Binder design against a TRL-like family protein from Leptospira

Target sequence: METGLTATKEGFSCSISYLGLVAYGDASIEMAQRQGNIKEITSIELETYNFFGIYAKLCTVTRGN

Starting antibody Fv, with its heavy (H:) and light (L:) chains each numbered sequentially: VH: QVQLVQSGAEVKKPGASVKVSCKAFGYTYSEYLIHWVRQAPGQGLEWVGWILTGPGPTNYAQKFQGRVTMTRDTSISTAYMELSRLRSDDTAVYYCAREDVSLGTFEIWGQGTMVTVSS VL: DIQMTQSPSSVSASVGDRVTIACRASESSTHFYNWYQQRPGKAPQLLIYAIKYLHSGVPSRFSGSGSGTDFTLTINSLQPEDFATYYCQQRKRSSPTFGGGTKLEIK

Modelled complex:
């Protein structure tokens, strides 16, 4: 999501999963927004790392003001 | 409040094995990513590996592959690290630490367990 | 693995000084660089996470900054309790790595 406004803040939150069945952590947009103390989101980005479907890490990155 | 309490100091001879425990205390026990980090006297921090205490999978630093085994007993909220074929350069303080997965931080550390390997 | 190069390995400073410690990663990341403080005889403690966020209870004289592969820890107006060893850490990959440490000593 892009709004065209320049962001001044960034937030993030991550989760990991094992075998795609068990997840630890919280990578919701809401948690990432709260972590960065963002009032108005201007963009959302997902960062991922996957090791053959056995281990996966997902981080939600929010940017805004 | 979550705490990690480790087993006491160990003195071992070269060739032996050592098993260090790390017991979690807190209001609610849950599944955690537990790391083991060691520090030789006067040296820096060296990551040994991690275990996901619920389902049990592990990831070890290459240097320790084949010599380290990380296990857990979920019924007593305890993680273990066993290091075999000890040698004098394994002398170190061994820490356990719990990761806050959402932030990627080692927020809670055990007090450390000194393992001394001498002949 | 991501290698972390930390400098200097030691620094002597006086109470009230400003000290800067540098860390360079072999791979870029934006959120997974942390700083830990270790006082003599104690376990490490989280100081700064995600480059710039102070952990709860950490005094404001500590700050973190950086981008790409280069980031720094700055202590403004050094206090007696700040004499400790400082470690940077990356946590992007499944295998975290630490910098070699910087020992901050009283001059």
């Amino acid at each position: 999501m892009e709004t065209g406004l320049t962001a001044t803040k960034e937030g993030f939150s991550c989760s990991i999963s094992y075998l795609g069945l068990v997840a630890y952590g919280d990578a919701s947009i809401e948690m990432a927004q709260r972590q960065g103390n963002i009032k108005e989101i201007t963009s959302i980005e997902l960062e991922t790392y996957n090791f053959f479907g056995i281990y996966a890490k997902l981080c939600t990155v929010t940017r805004g003001n | 409040q979550v705490q990690l309490v480790q087993s006491g100091a160990e003195v071992k001879k070269p060739g032996a094995s050592v098993k260090v425990s790390c017991k979690a205390f807190g209001y609610t026990y849950s599944e955690y990513l537990i790391h083991w980090v060691r520090q030789a006297p006067g040296q820096g921090l060296e990551w040994v590996g991690w275990i996901l205490t619920g389902p049990g999978p592990t990831n070890y630093a290459q240097k320790f592959q084949g010599r380290v085994t990380m296990t857990r007993d979920t019924s007593i909220s305890t993680a273990y690290m066993e290091l075999s074929r000890l040698r004098s350069d394994d002398t170190a303080v061994y820490y356990c630490a719990r990761e806050d997965v959402s932030l990627g931080t080692f927020e809670i550390w055990g007090q450390g367990t000194m393992v001394t390997v001498s002949s | 693995d991501i290698q972390m190069t930390q400098s200097p390995s030691s620094v002597s400073a006086s109470v009230g000084d400003r000290v800067t410690i540098a860390c360079r990663a072999s791979e870029s990341s934006t959120h997974f660089y942390n700083w830990y403080q270790q006082r003599p005889g104690k376990a490490p403690q989280l100081l700064i996470y995600a480059i710039k966020y102070l952990h709860s209870g950490v005094p404001s004289r500590f700050s973190g900054s950086g981008s790409g592969t280069d980031f720094t820890l700055t202590i403004n107006s050094l206090q007696p309790e700040d004499f400790a060893t400082y470690y940077c850490q990356q946590r992007k990959r499944s295998s975290p790595t630490f910098g070699g440490g910087t020992k901050l000593e009283i001059k």

All structures and binding changes described here are computed predictions, not measurements.

1. Should L:histidine 31 to arginine be considered a gain-of-binding edit? Result: Yes, it gains predicted binding and becomes the reference, the design on which further edits are made. In CDR-L1, histidine hydrogen-bonds to target Glu10 and Glu47, whereas arginine forms salt bridges with them and still lies against target Phe12. Pairing with these acids probably outweighs the nearby positive charge of target Arg63.

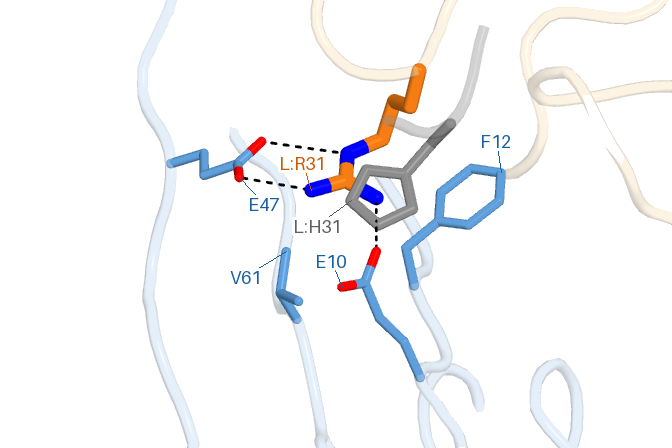
L:histidine 31 (gray) to arginine (orange), with target Glu10, Phe12, Glu47 and Val61 in blue. Throughout, dashed lines are the polar contacts of just the one model drawn; only those that persist from model to model count as bonds in the text.

2. What is H:leucine 52 to phenylalanine likely to do to binding? Result: Likely nothing, according to the prediction, so the reference stays. This CDR-H2 leucine rests on target Tyr24, and phenylalanine also reaches target Ile16 and Tyr18. Wider contact brings no evident gain, suggesting that leucine already covers enough of this hydrophobic patch.

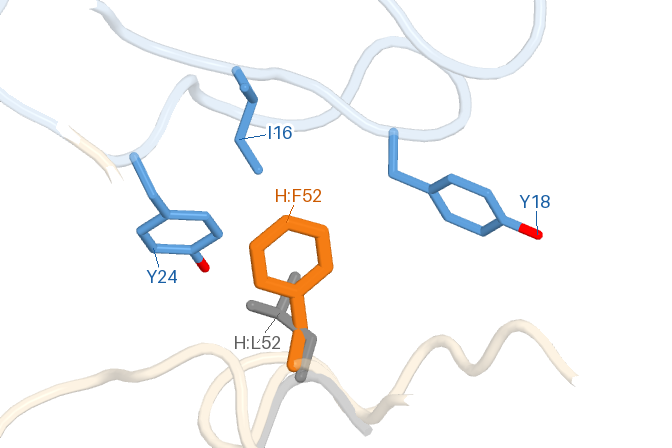
H:leucine 52 to phenylalanine, beside target Ile16, Tyr18 and Tyr24.

3. Does L:arginine 31 to tyrosine leave the target bound more firmly than the reference does? Result: No, less firmly in the model, and arginine stays. Tyrosine hydrogen-bonds to target Glu10 and meets target Phe12 and Val61, but the salt bridges disappear, as does a hydrogen bond from L:Tyr49 to target Gln35. This acidic spot appears to prefer a positive charge to a ring.

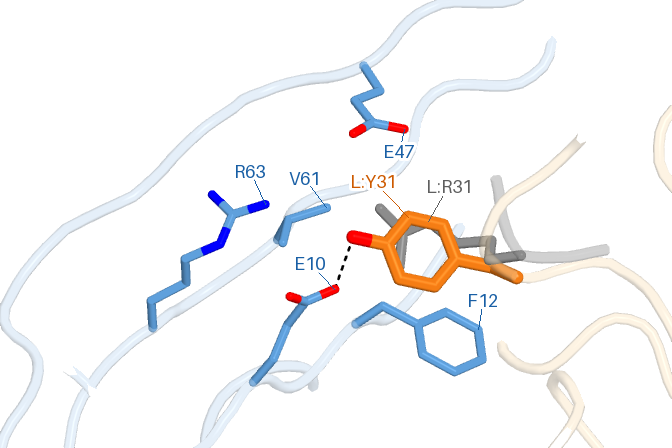
L:arginine 31 to tyrosine, among target Glu10, Phe12, Glu47, Val61 and Arg63.

4. Is the design with H:glycine 54 to lysine and H:proline 57 to glycine worse at binding than the reference? Result: No, it is predicted to be better, and both edits carry forward. H:Gly54 has no lasting target contact, while the lysine makes a backbone hydrogen bond to target Tyr24. Removing the proline gives up most of that position's contact with target Tyr18. CDR-H2 may settle differently, but neither edit can be credited alone.

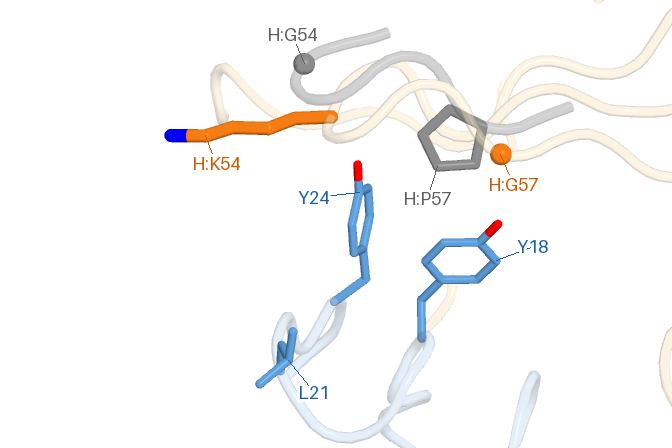
H:glycine 54 to lysine and H:proline 57 to glycine, near target Tyr18, Leu21 and Tyr24.

5. Should L:phenylalanine 32 to tyrosine with L:serine 94 to methionine count as a gain of binding? Result: Yes, computed binding improves, making this the reference. The new hydroxyl hydrogen-bonds to target Glu47, and the ring keeps target Cys59 while leaving Cys14, Tyr49 and Lys57. In CDR-L3, methionine adds target Phe51 to serine's contact with target Tyr55. Either the polar bond or the added hydrophobic cover could be responsible.

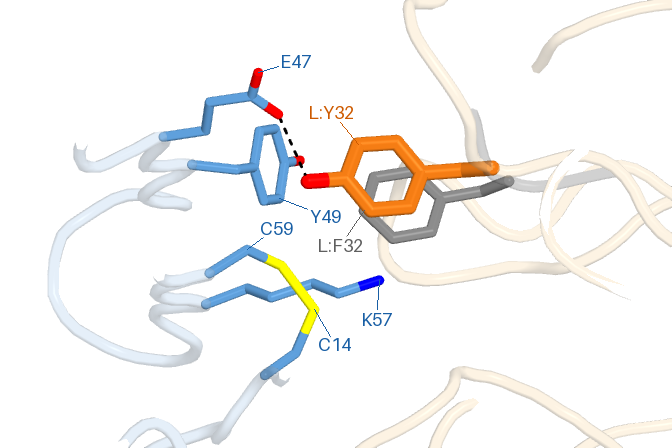
L:phenylalanine 32 to tyrosine, with target Cys14, Glu47, Tyr49, Lys57 and Cys59.

6. What are H:leucine 52 to methionine and L:methionine 94 to serine likely to do to binding? Result: They are predicted to diminish it, so neither is kept. H:Met52 adds target Ile16 to leucine's contacts. L:Ser94 still meets target Phe51 and Tyr55, though neighbouring L:Arg93 loses target Tyr49. Serine may cover these rings less fully, but the contacts do not settle which edit is responsible.

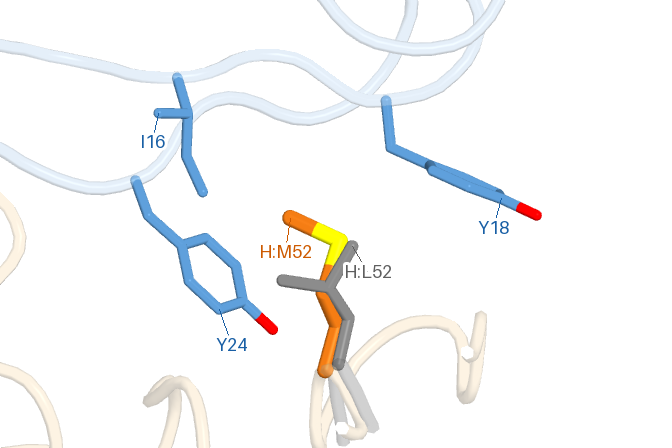
H:leucine 52 to methionine, beside target Ile16, Tyr18 and Tyr24.

7. Would you expect L:tyrosine 49 to threonine with L:tyrosine 53 to valine to hold the target more firmly? Result: No, about as firmly in the prediction, and the reference stands. Framework position L:49 loses contact with target Phe12, and L:53 in CDR-L2 loses its hydrogen bond to the backbone of target Glu10. These contacts seem dispensable, or are offset by new ones such as H:Leu103 against target Gln35.

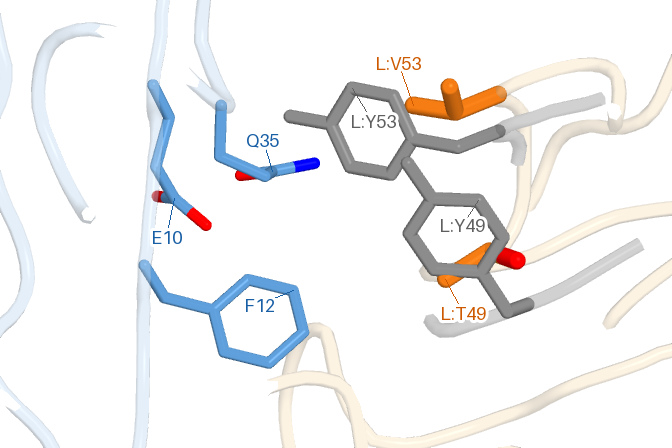
L:tyrosine 53 to valine and L:tyrosine 49 to threonine, near target Glu10, Phe12 and Gln35.

8. Is the H:leucine 103 to serine design worse at binding than the reference? Result: No, they are modelled as comparable, and leucine remains. Shortening this CDR-H3 side chain leaves it only grazing target Phe12. Meanwhile L:Tyr32 gains contact with that ring, which may compensate.

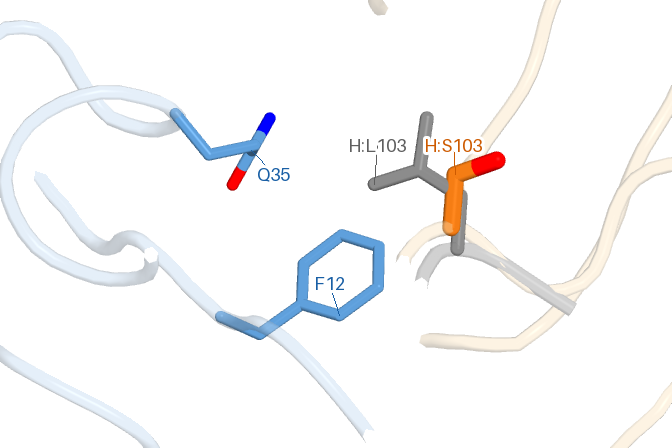
H:leucine 103 to serine, beside target Phe12 and Gln35.

9. Should H:serine 102 to phenylalanine with L:tyrosine 53 to asparagine be considered a gain-of-binding design? Result: No, predicted binding falls sharply, and both edits are dropped. Phenylalanine keeps the backbone pairing with target Cys14 and presses against target Gly25, Asp26 and Met31, but loses serine's hydrogen bond to the Asp26 backbone. Asparagine loses the bond to target Glu10. Since design 7 tolerates that loss, H:102 is the likelier cause.

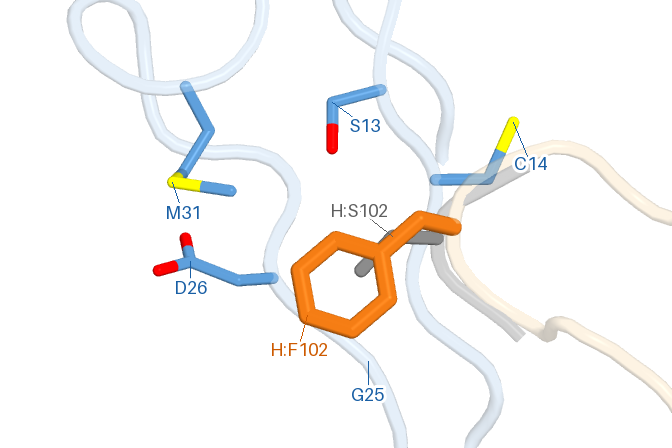
H:serine 102 to phenylalanine, among target Ser13, Cys14, Gly25, Asp26 and Met31.

10. What is H:proline 55 to isoleucine likely to do to binding? Result: Likely nothing, as computed binding is about the same, and proline stays. Isoleucine preserves the contact with target Tyr18 and extends to target Val22. As in design 2, extra hydrophobic contact from CDR-H2 seems to offer little.

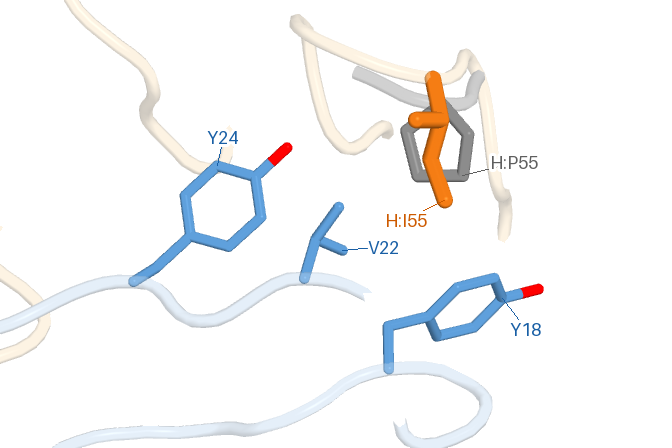
H:proline 55 to isoleucine, near target Tyr18, Val22 and Tyr24.

11. Do H:lysine 54 to leucine and H:glycine 57 to valine leave the target more firmly bound? Result: No, the predicted hold is weaker, so the reference is unchanged. Leucine retains the backbone bond to target Tyr24. Valine settles against target Tyr18, which glycine only brushes, while H:Trp50 and H:Leu52 lose that ring. Bulk at H:57 may disturb its neighbours, consistent with design 4, though losing lysine could also matter.

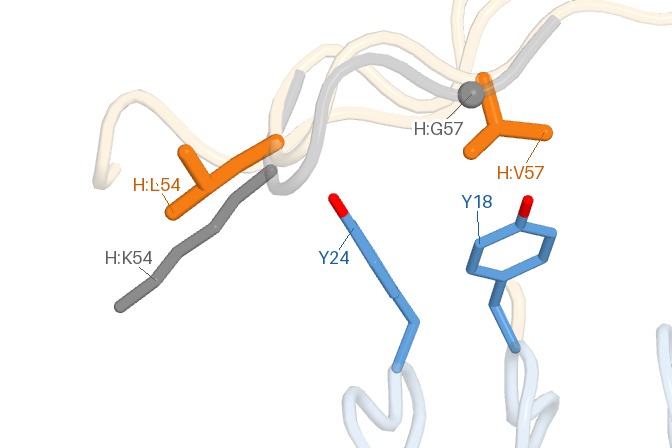
H:lysine 54 to leucine and H:glycine 57 to valine, with target Tyr18 and Tyr24.

12. Is the design with H:serine 102 to tryptophan and L:tyrosine 53 to threonine worse at binding? Result: Yes, far worse in the model, and it is set aside. Tryptophan keeps the backbone pairing with target Cys14 and reaches target Met31 and Gln35, but forfeits the bond to target Asp26. Threonine gives up the bond to target Glu10. Again, a large ring at H:102 looks like a poor substitute for a small hydroxyl side chain.

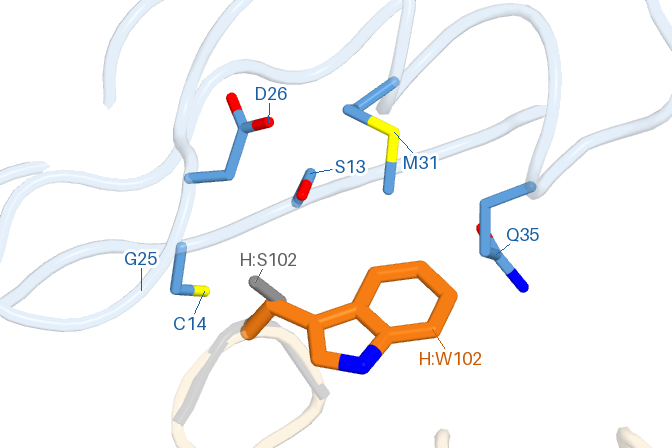
H:serine 102 to tryptophan, among target Cys14, Asp26, Met31 and Gln35.

13. Should L:tyrosine 32 to aspartate with L:alanine 50 to methionine count as a gain of binding? Result: No, it brings a large predicted loss and is not kept. Aspartate makes no stable target contact, abandoning Glu47 and Cys59 on the target, while methionine meets target Phe12 as alanine does. Removing the ring and putting an acid near target Glu47 plausibly hurts, although crowding by methionine cannot be excluded.

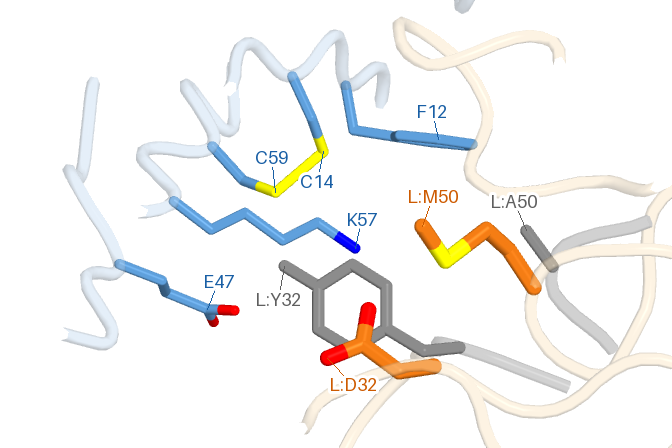
L:tyrosine 32 to aspartate and L:alanine 50 to methionine, with target Phe12, Cys14, Glu47, Lys57 and Cys59.

14. What is H:leucine 33 to asparagine likely to do to binding? Result: It is expected to diminish it, so leucine stays. Either side chain at this CDR-H1 position only skims target Ile16 and Tyr24, so the contacts do not explain the loss. Leucine may help support the surrounding loops.

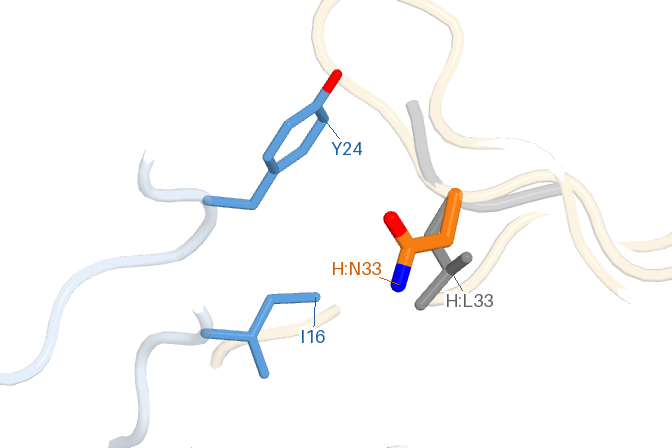
H:leucine 33 to asparagine, near target Ile16 and Tyr24.

15. Would H:glutamate 31 to aspartate with H:serine 102 to threonine hold the target more firmly than the reference does? Result: Yes, more firmly by prediction, and this becomes the reference. Threonine preserves the bonds to the backbones of target Cys14 and Asp26 while fitting against target Ser13, Asp26 and Met31. The shorter aspartate largely withdraws from target Tyr24. Threonine's added methyl group is a plausible source of the gain, but that edit is not tested alone.

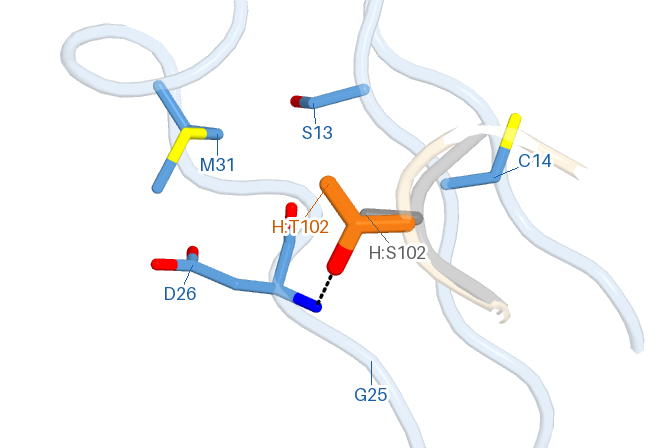
H:serine 102 to threonine, among target Ser13, Cys14, Gly25, Asp26 and Met31.

16. Is the design with H:leucine 33 to histidine and L:tyrosine 32 to asparagine worse at binding? Result: Yes, computed binding is much worse, and the reference holds. Histidine gains a hydrogen bond to target Tyr18 and lies against it and target Tyr24. Asparagine bonds to target Lys57 but surrenders tyrosine's contacts with target Phe12, Cys14, Glu47 and Cys59. New hydrogen bonds apparently cannot replace the ring, though replacing H:Leu33 may also contribute.

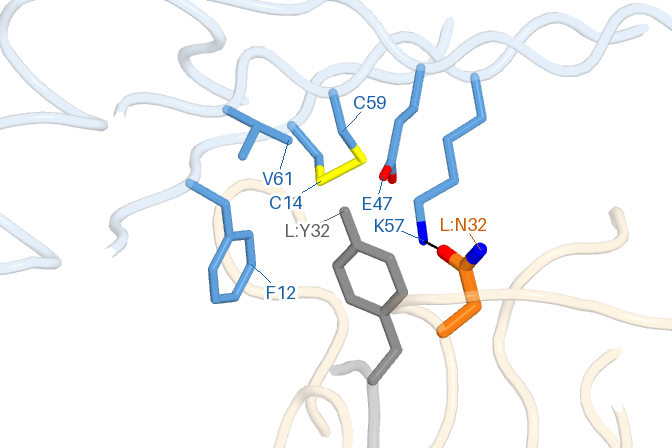
L:tyrosine 32 to asparagine, with target Phe12, Cys14, Glu47, Lys57 and Cys59.

17. Should H:leucine 33 to asparagine with L:methionine 94 to aspartate be considered a gain-of-binding design? Result: No, predicted binding drops steeply, and neither edit is kept. H:Asn33 still scarcely reaches the target, while aspartate retains target Tyr55 but loses target Tyr49 and Phe51. Asparagine alone costs less in design 14, against an earlier reference, which suggests that a short, charged side chain at this aromatic patch adds to the loss.

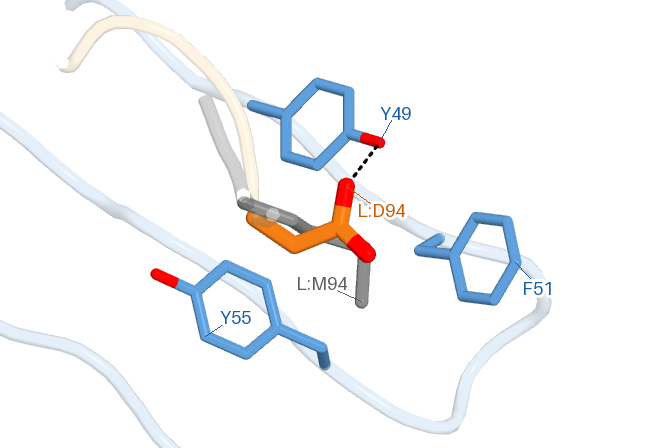
L:methionine 94 to aspartate, beside target Tyr49, Phe51 and Tyr55.

The best design overall is design 15, which also carries the edits of designs 1, 4 and 5. Its interface is confidently modelled, and its predicted binding is far better than that of the starting antibody.

Final sequence: VH: QVQLVQSGAEVKKPGASVKVSCKAFGYTYSDYLIHWVRQAPGQGLEWVGWILTKPGGTNYAQKFQGRVTMTRDTSISTAYMELSRLRSDDTAVYYCAREDVTLGTFEIWGQGTMVTVSS VL: DIQMTQSPSSVSASVGDRVTIACRASESSTRYYNWYQQRPGKAPQLLIYAIKYLHSGVPSRFSGSGSGTDFTLTINSLQPEDFATYYCQQRKRMSPTFGGGTKLEIK

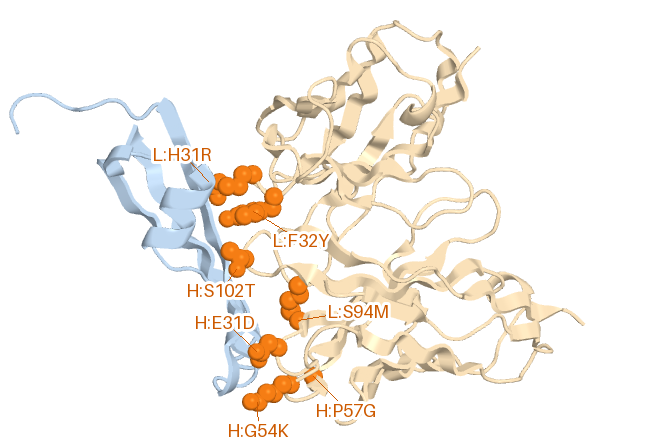
The final complex, with the target pale blue, the binder pale orange and side chains that differ from the start as orange spheres.

What, then, does this target want from a binder? On the light chain, the predictions favor arginine at L:31 to pair with target Glu10 and Glu47, the only gain traced to a single edit. Paired edits point to tyrosine at L:32, offering a ring to target Phe12, Cys14 and Cys59 and a hydroxyl to target Glu47. They also point to a long nonpolar side chain, methionine, at L:94 against target Tyr49, Phe51 and Tyr55.

On the heavy chain, the predictions favor a small hydroxyl-bearing residue at H:102, threonine in the best design, bonded to the backbones of target Cys14 and Asp26. Beside it, the unedited H:Val101 rests on target Ser15, Ile16, Tyr24 and Gly25. Around target Tyr18 and Tyr24, the favored combination is lysine at H:54 with glycine at H:57, keeping leucine at H:33 despite its slight contact.

The predictions disfavor designs with large rings at H:102, short polar or acidic residues at L:32 or L:94, or polar replacements at H:33. Extra hydrophobic bulk at H:52 or H:55 adds contact without adding predicted binding, while H:103, L:49 and L:53 can tolerate smaller side chains.